# Tuning an antibody against a GST C-terminal domain protein

The target is a GST C-terminal domain-containing protein from Paracoccaceae, possibly just one domain of it. The site is largely helical, mixing aromatic and aliphatic side chains with charged ones.

Target sequence: MDARINFVLTELEAPLWMAARHSFVLPEDRRHPEIKPWLKDDFRDAGQRFTRLLDGAQFLAGDTFTIADIVAGHTIGWSIVAKFDPSDELKAYLRNLSDRPAWQRARAD

Starting antibody Fv: VH: DVQLQESGPGLVKPSQSLSLTCTVTGYSNDYSYLWNWIRQFPGNELEWMGYIYFEKETSYNPSLKSRISITRDTSKNQFFLQLNPVTTEDTATYYCARLDLLTVIFDYWGQGTLVTVSA VL: DIKMTQSPSLMSASPGEKVTMTCSASSSGNFMYWYQQKPRSSPKPWIYLTDKLASGVPARFSGSGSGTSYSLTISSMEAEDAATYYCQQHDKDSETFGAGTKLEIK

Backbone model:
């Protein structure tokens, strides 16, 4: 298993899903909306680690576009809609992914 | 190709409930997309109403939060809008639209259905 | 209430003319999105992530901007470009559309 996909799912995406659970999914008496600022902090910290994992490369696997980049781009796009305020580095990564022909083909379903 | 189509009554009385169905055809995985309702008033102003992600996660325009419900039946590839109660100010063309989480744009829209709220 | 101001609300251009319309957003730091709508049709995705053309959009279109100020430009007007253009942004609590710029051919 690519450790980069696992990082995206466990560190970067998980705060978004937990925020959703406490906003809408859980019964109202089990919601803890007070954790949402903590989840945004967790996302910001994971974004910094993501940026370090990328280490100036175009893609998570270096110079090769892989499914890990699709999952990461997906997660960053969702963070924009979920109002998690992704960093400029994450937004730049997403923007650069959208220029790739393979990215455009993978999304044309 | 993915296609979206709105259906439901075109005329609703004030103080009653508006219910619309969006039927989605073509392949679409649940992971990549949000399913939205957007309306366009007679003066052409567009208003985002809300989305549903998967079957349960919703987000609503704060201006509508007490009146709106969006639900989804993935087994039929349908999602639904309920707006209750309505007034004449809810007269609009109602669109369902898909938001692509990778580009973050509303990439497919239905053709729209006019709903008139009138006594 | 978040507002986006599109300018102008109405404009005309002759074939071959350069067209620029603007969108001022009430919040900053996000991408801008643009949609084209013709009469009796639903909006179509046109520009995403501020400057990327949606599928099928002619190369004469471009988007630019940052912060709170964004533009859609047509390098050389064609009759088929006559439409209403809406900007849109992902806002704090909602998705917000501009009021539109109606572009007519002279």

Residues are numbered sequentially along each chain. Structures and effects all come from prediction, and real binding may differ. Each mutant is made from, and compared with, the template: the best design so far.

## 1. Light-chain N30L

Problem: Could you tell me whether N30L gains or loses affinity?

Solution: It is predicted to lose affinity. This CDR-L1 asparagine only grazes target K91, and leucine leaves no reliable pose. That slight contact does not explain the loss.

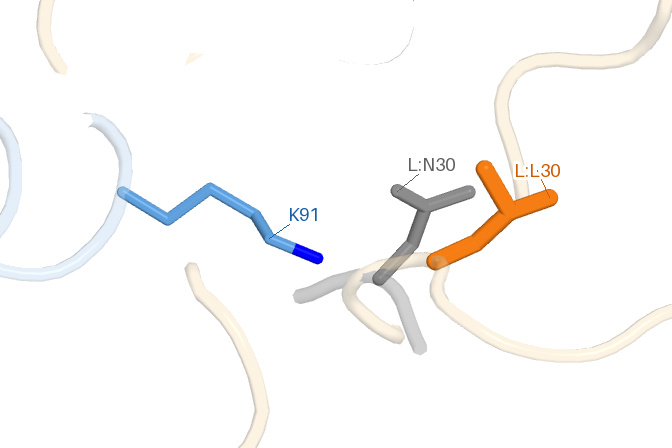
Light-chain N30L near target K91, with the old side chain gray, the new one orange and target residues blue. Each close-up shows one of several predicted models, with close polar atoms joined by dashes; the text counts only contacts that most of the models share.

## 2. Heavy-chain S32L

Problem: How would you describe the impact of S32L on binding?

Solution: Negligible, by prediction, so the template stays. In CDR-H1, serine hydrogen-bonds to target H74, whereas leucine just brushes H74 and R107. Heavy-chain Y31 and Y53 gain hydrogen bonds to H74, perhaps compensating, while some packing on target V81 and W17 disappears.

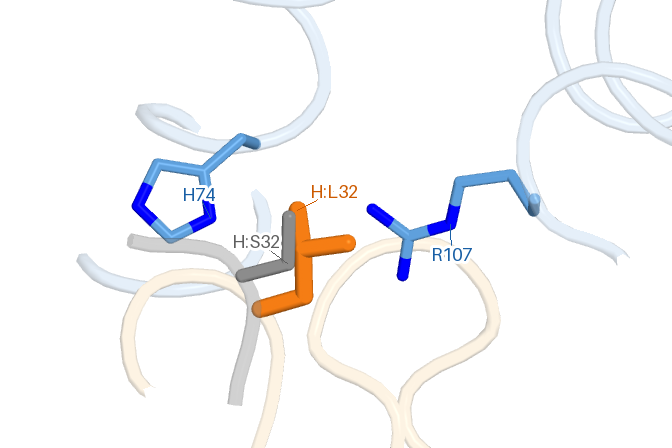
Heavy-chain S32L with target H74 and R107.

## 3. Light-chain N30R

Problem: If N30R were the only change, would binding stay the same?

Solution: No, it is expected to decrease. Again a faint touch on target K91 gives way to an uncertain pose. Charge repulsion cannot account for leucine too, so the loop may need asparagine's small size or backbone preferences.

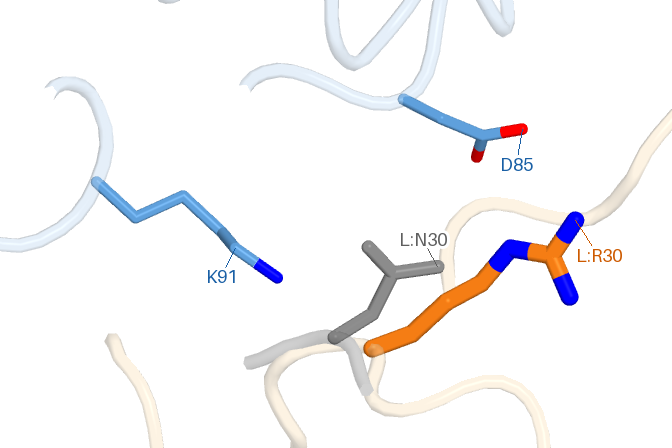
Light-chain N30R with target D85 and K91.

## 4. Heavy-chain S32G

Problem: Any binding penalty from S32G?

Solution: None; the model predicts a bonus, and this mutant becomes the template. Glycine gives up the hydrogen bond to target H74 and scarcely meets H74 or R107, while light-chain L49 gains packing on target R95. Since leucine also loses that bond without improving, glycine's flexibility may be what helps.

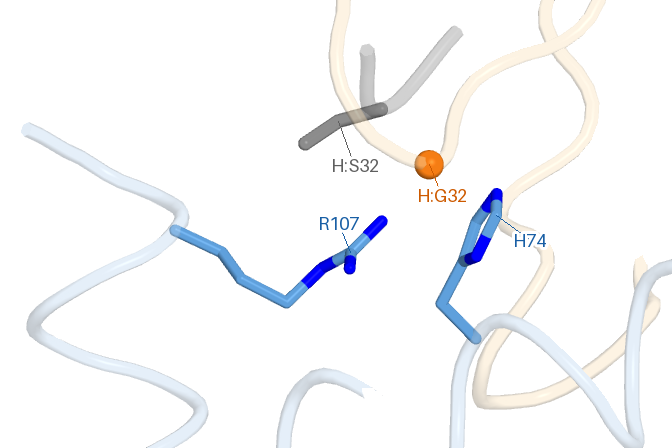
Heavy-chain S32G with target H74 and R107.

## 5. Heavy-chain Y31M + light-chain K52E

Problem: Will Y31M + K52E let the binder engage more strongly?

Solution: No, far less strongly in the prediction, with no dependable pose. In the template, Y31 in CDR-H1 packs against and hydrogen-bonds to target H74. K52 in CDR-L2 lies against like-charged target R95 but forms a salt bridge with D99. Methionine lacks the ring and hydroxyl, and glutamate could repel D99; either mutation may be responsible.

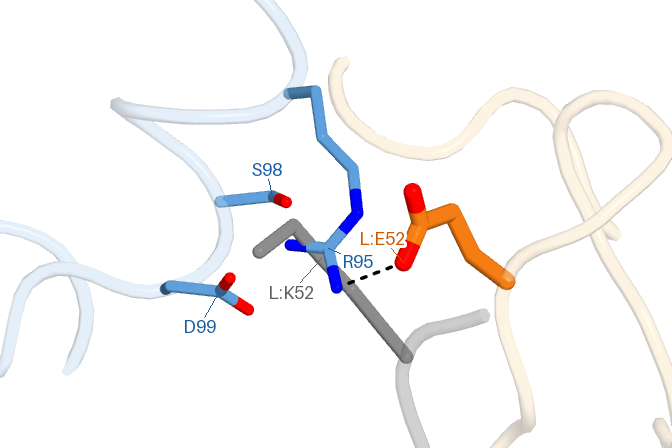
Light-chain K52E with target R95, S98 and D99.

## 6. Heavy-chain Y33D

Problem: Does Y33D gain or lose affinity?

Solution: It loses predicted affinity. This CDR-H1 position trades a hydrogen bond to target R107 for a salt bridge, but heavy-chain Y31 stops packing on target H74. The charge pair apparently cannot replace the tyrosine, whose ring may support the loop.

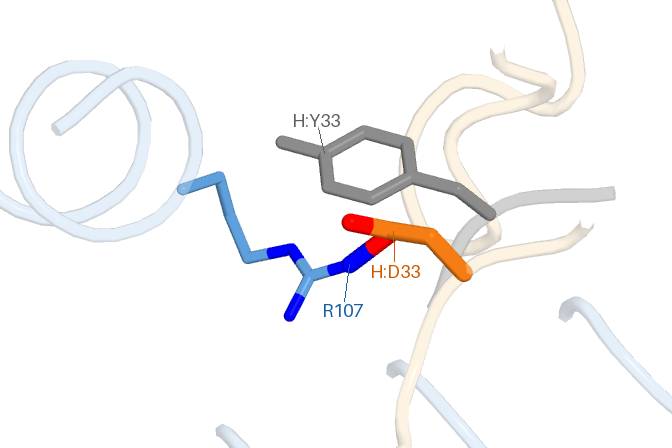
Heavy-chain Y33D with target R107.

## 7. Heavy-chain Y53F

Problem: What is the impact of Y53F on binding?

Solution: Most likely negligible, the model suggests, and tyrosine stays. This CDR-H2 residue loses its hydrogen bond and packing with target H74, keeps W78 and picks up W17. The ring seems to matter more than the hydroxyl.

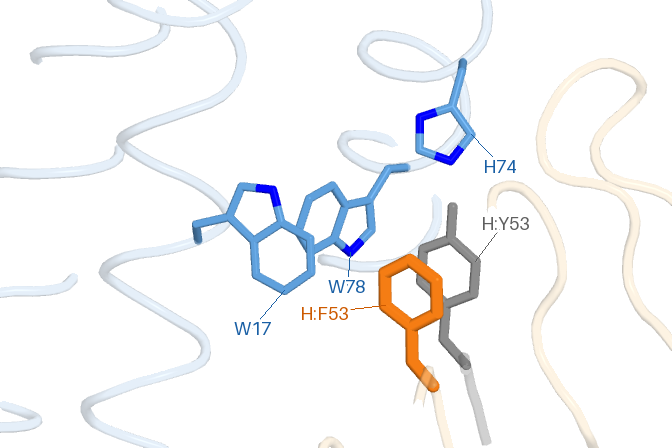
Heavy-chain Y53F with target W17, H74 and W78.

## 8. Heavy-chain L34S

Problem: With L34S as the only difference, would binding hold steady?

Solution: No, it is predicted to fall. Leucine in CDR-H1 packs on target V81, which serine hardly reaches. New CDR-H2 contacts with target F24, W78 and the V81 backbone seem not to repay the lost hydrophobic fit.

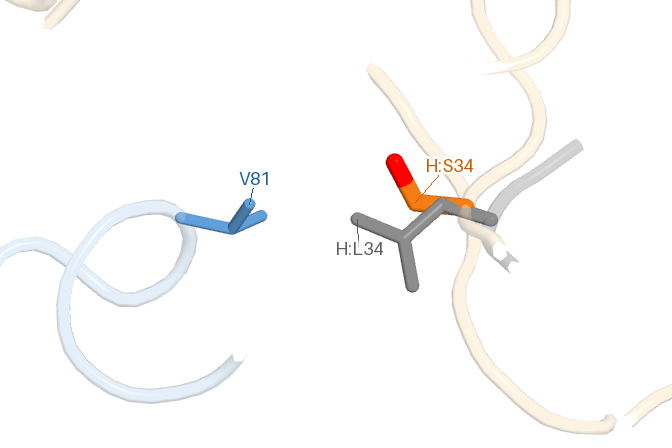
Heavy-chain L34S with target V81.

## 9. Light-chain L49D

Problem: Does L49D carry a binding penalty?

Solution: Yes, a large predicted one. Leucine in CDR-L2 rests against target R95, and aspartate yields no trustworthy pose. Arginine has a nonpolar stem as well as a charged tip, and light-chain D51 already pairs with that charge in the starting design. Position 49 probably needs to supply packing.

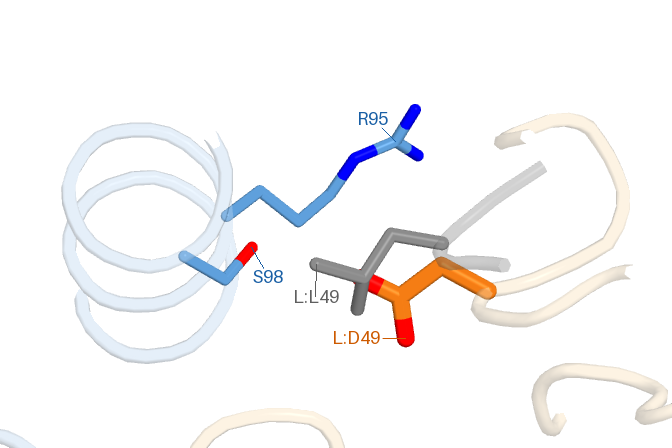
Light-chain L49D with target R95 and S98.

## 10. Heavy-chain E57A

Problem: Will E57A make the binder engage more strongly?

Solution: Yes, according to the model, and it enters the template. The CDR-H2 glutamate lies against target A20 and F24, while alanine packs on W17. Removing a charge from these nonpolar surroundings plausibly lowers the cost of shedding water.

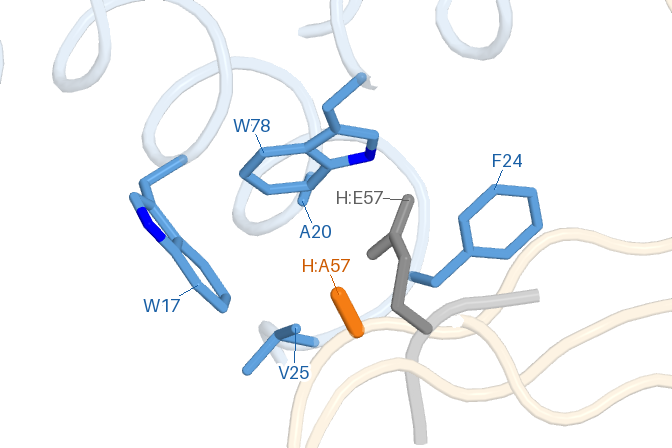
Heavy-chain E57A with target W17, A20, F24, V25 and W78.

## 11. Heavy-chain E55K + S59E

Problem: Can you say whether E55K + S59E gains or loses affinity?

Solution: It gains predicted affinity, and both CDR-H2 mutations carry forward. Position 55 goes from no stable contact to packing on target W17, a ring that suits lysine's long, positive side chain. Position 59 shifts from grazing target F24 to grazing K36, and heavy-chain L101 gains packing on target H74. Neither mutation is tested alone, so the credit belongs to the pair.

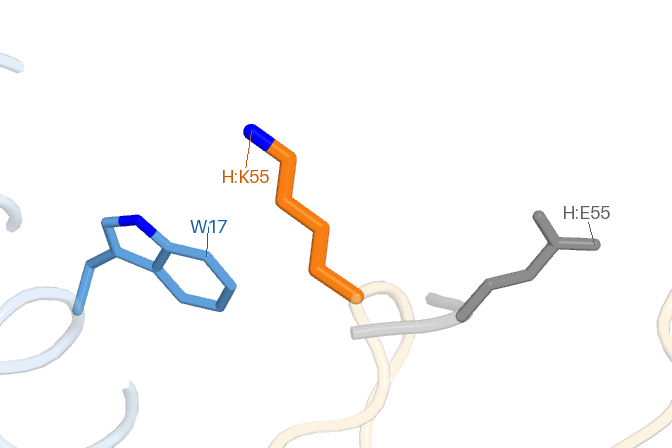
Heavy-chain E55K with target W17.

## 12. Heavy-chain Y33M

Problem: How does Y33M affect binding?

Solution: Negatively, in the model. Methionine keeps tyrosine's packing on target R107 but loses the hydrogen bond, and heavy-chain K55 leaves target W17. As with aspartate, a contact elsewhere suffers, suggesting that tyrosine helps organize its surroundings.

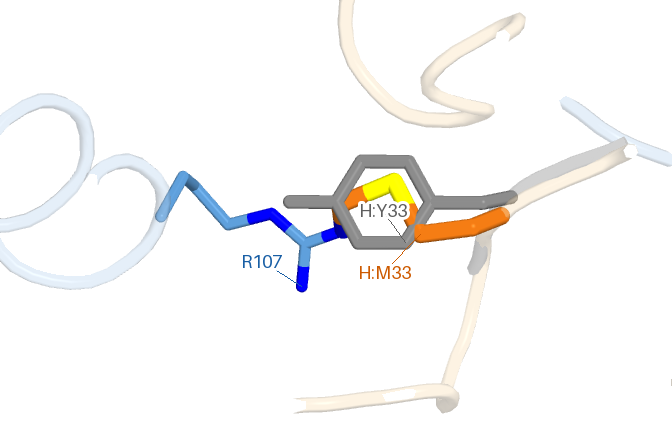
Heavy-chain Y33M with target R107.

## 13. Heavy-chain Y33M + T103L

Problem: Would binding remain the same with Y33M + T103L?

Solution: No, it is expected to drop sharply. Methionine again packs on target R107 without the hydrogen bond. In CDR-H3, threonine skims target S98, and leucine skims S98 and Q104. Y33M alone costs less, so T103L appears to add harm here, although its light contacts do not show why.

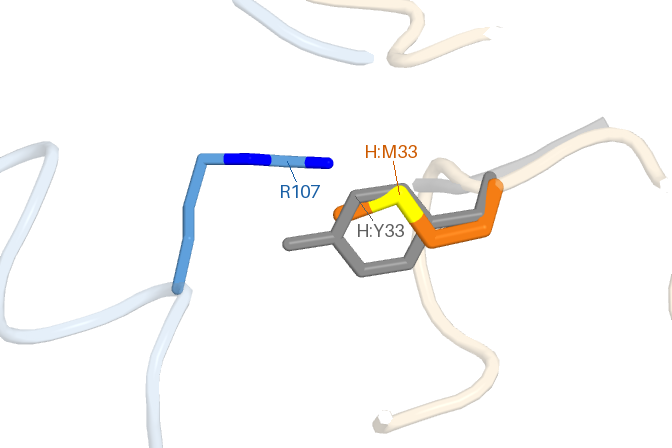
Heavy-chain Y33M with target R107.

## 14. Heavy-chain Y53F

Problem: Any penalty from Y53F on the present template?

Solution: None predicted, and no bonus either, so tyrosine remains. Both rings pack on target W78; phenylalanine also reaches W17, and heavy-chain L34 gains contact with W78. Again, either aromatic seems to serve.

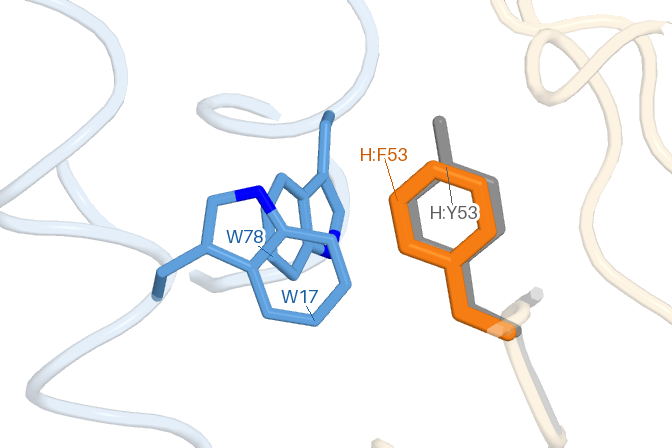
Heavy-chain Y53F with target W17 and W78.

## 15. Heavy-chain F54Y + L102I

Problem: Will F54Y + L102I strengthen engagement?

Solution: Yes, by prediction, and both join the template. In CDR-H2, position 54 goes from no lasting contact to brushing target E13 and W17. In CDR-H3, isoleucine keeps leucine's packing on target G73, L94 and S98, exchanging L97 and W103 for H74 and R105. Heavy-chain Y33 loses its hydrogen bond to target R107, so that bond looks dispensable. Isoleucine's branching may fit better, but the two mutations' effects cannot be separated.

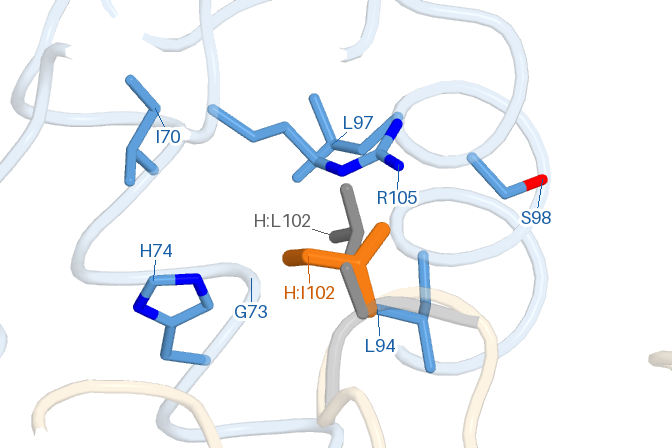
Heavy-chain L102I with target I70, G73, H74, L94, L97, S98 and R105.

## 16. Heavy-chain I102F + light-chain H90R

Problem: Does I102F + H90R gain or lose affinity?

Solution: It loses a great deal of predicted affinity. Phenylalanine keeps target G73 and H74 but swaps L94, S98 and R105 for I70, L97, W103 and R107. In CDR-L3, arginine adds target V81 to histidine's contact with I80. Despite some new packing elsewhere, heavy-chain E59 and light-chain D91 lose hydrogen bonds to target S23 and K83, and heavy-chain L101 leaves target G77. Either larger side chain could be displacing the binder.

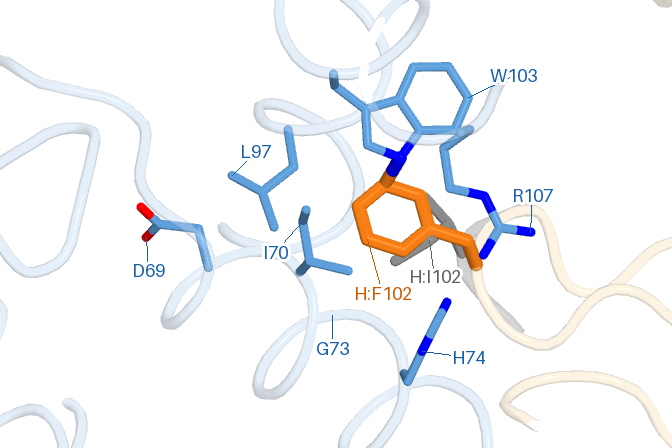
Heavy-chain I102F with target D69, I70, G73, H74, L97, W103 and R107.

## What the target wants

The best design is mutant 15, carrying heavy-chain S32G + F54Y + E55K + E57A + S59E + L102I. It is predicted to bind far better than the start, with a confidently modelled interface.

Final sequence: VH: DVQLQESGPGLVKPSQSLSLTCTVTGYSNDYGYLWNWIRQFPGNELEWMGYIYYKKATEYNPSLKSRISITRDTSKNQFFLQLNPVTTEDTATYYCARLDLITVIFDYWGQGTLVTVSA VL: DIKMTQSPSLMSASPGEKVTMTCSASSSGNFMYWYQQKPRSSPKPWIYLTDKLASGVPARFSGSGSGTSYSLTISSMEAEDAATYYCQQHDKDSETFGAGTKLEIK

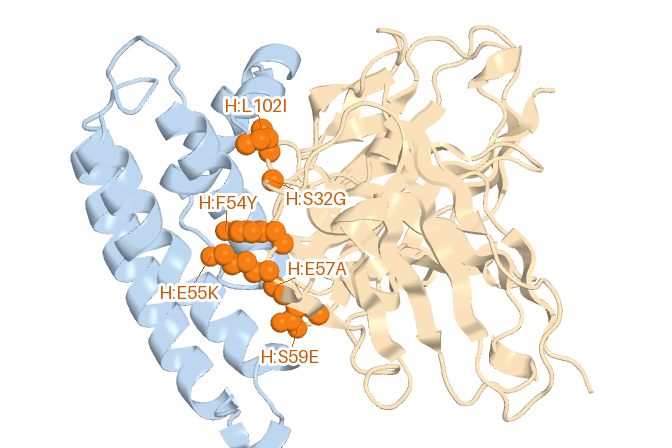
The final complex, with the target pale blue, the binder pale orange and side chains that differ from the start as orange spheres.

The predictions favor hydrophobic cover over target H74, W78, I80 and V81. Heavy-chain Y31, Y51 and an aromatic at 53 supply rings, while L34, L99, L101, I102 and V104 supply aliphatic packing. Toward target W17 and F24, they favor a small, uncharged heavy-chain residue 57, with K55 and E59 as a pair. In CDR-H1, they favor glycine at 32 and tyrosine at 33.

On the light chain, they favor keeping N30 and the existing contacts: F31 and H90 on target I80, L49 and D51 at target R95, K52 paired with target D99, and E95 with target K83.

They disfavor shrinking heavy-chain L34, putting long side chains at light-chain 30, and enlarging heavy-chain 102 and light-chain 90 together. They also disfavor aspartate in place of heavy-chain Y33 or light-chain L49, even with a target arginine close by.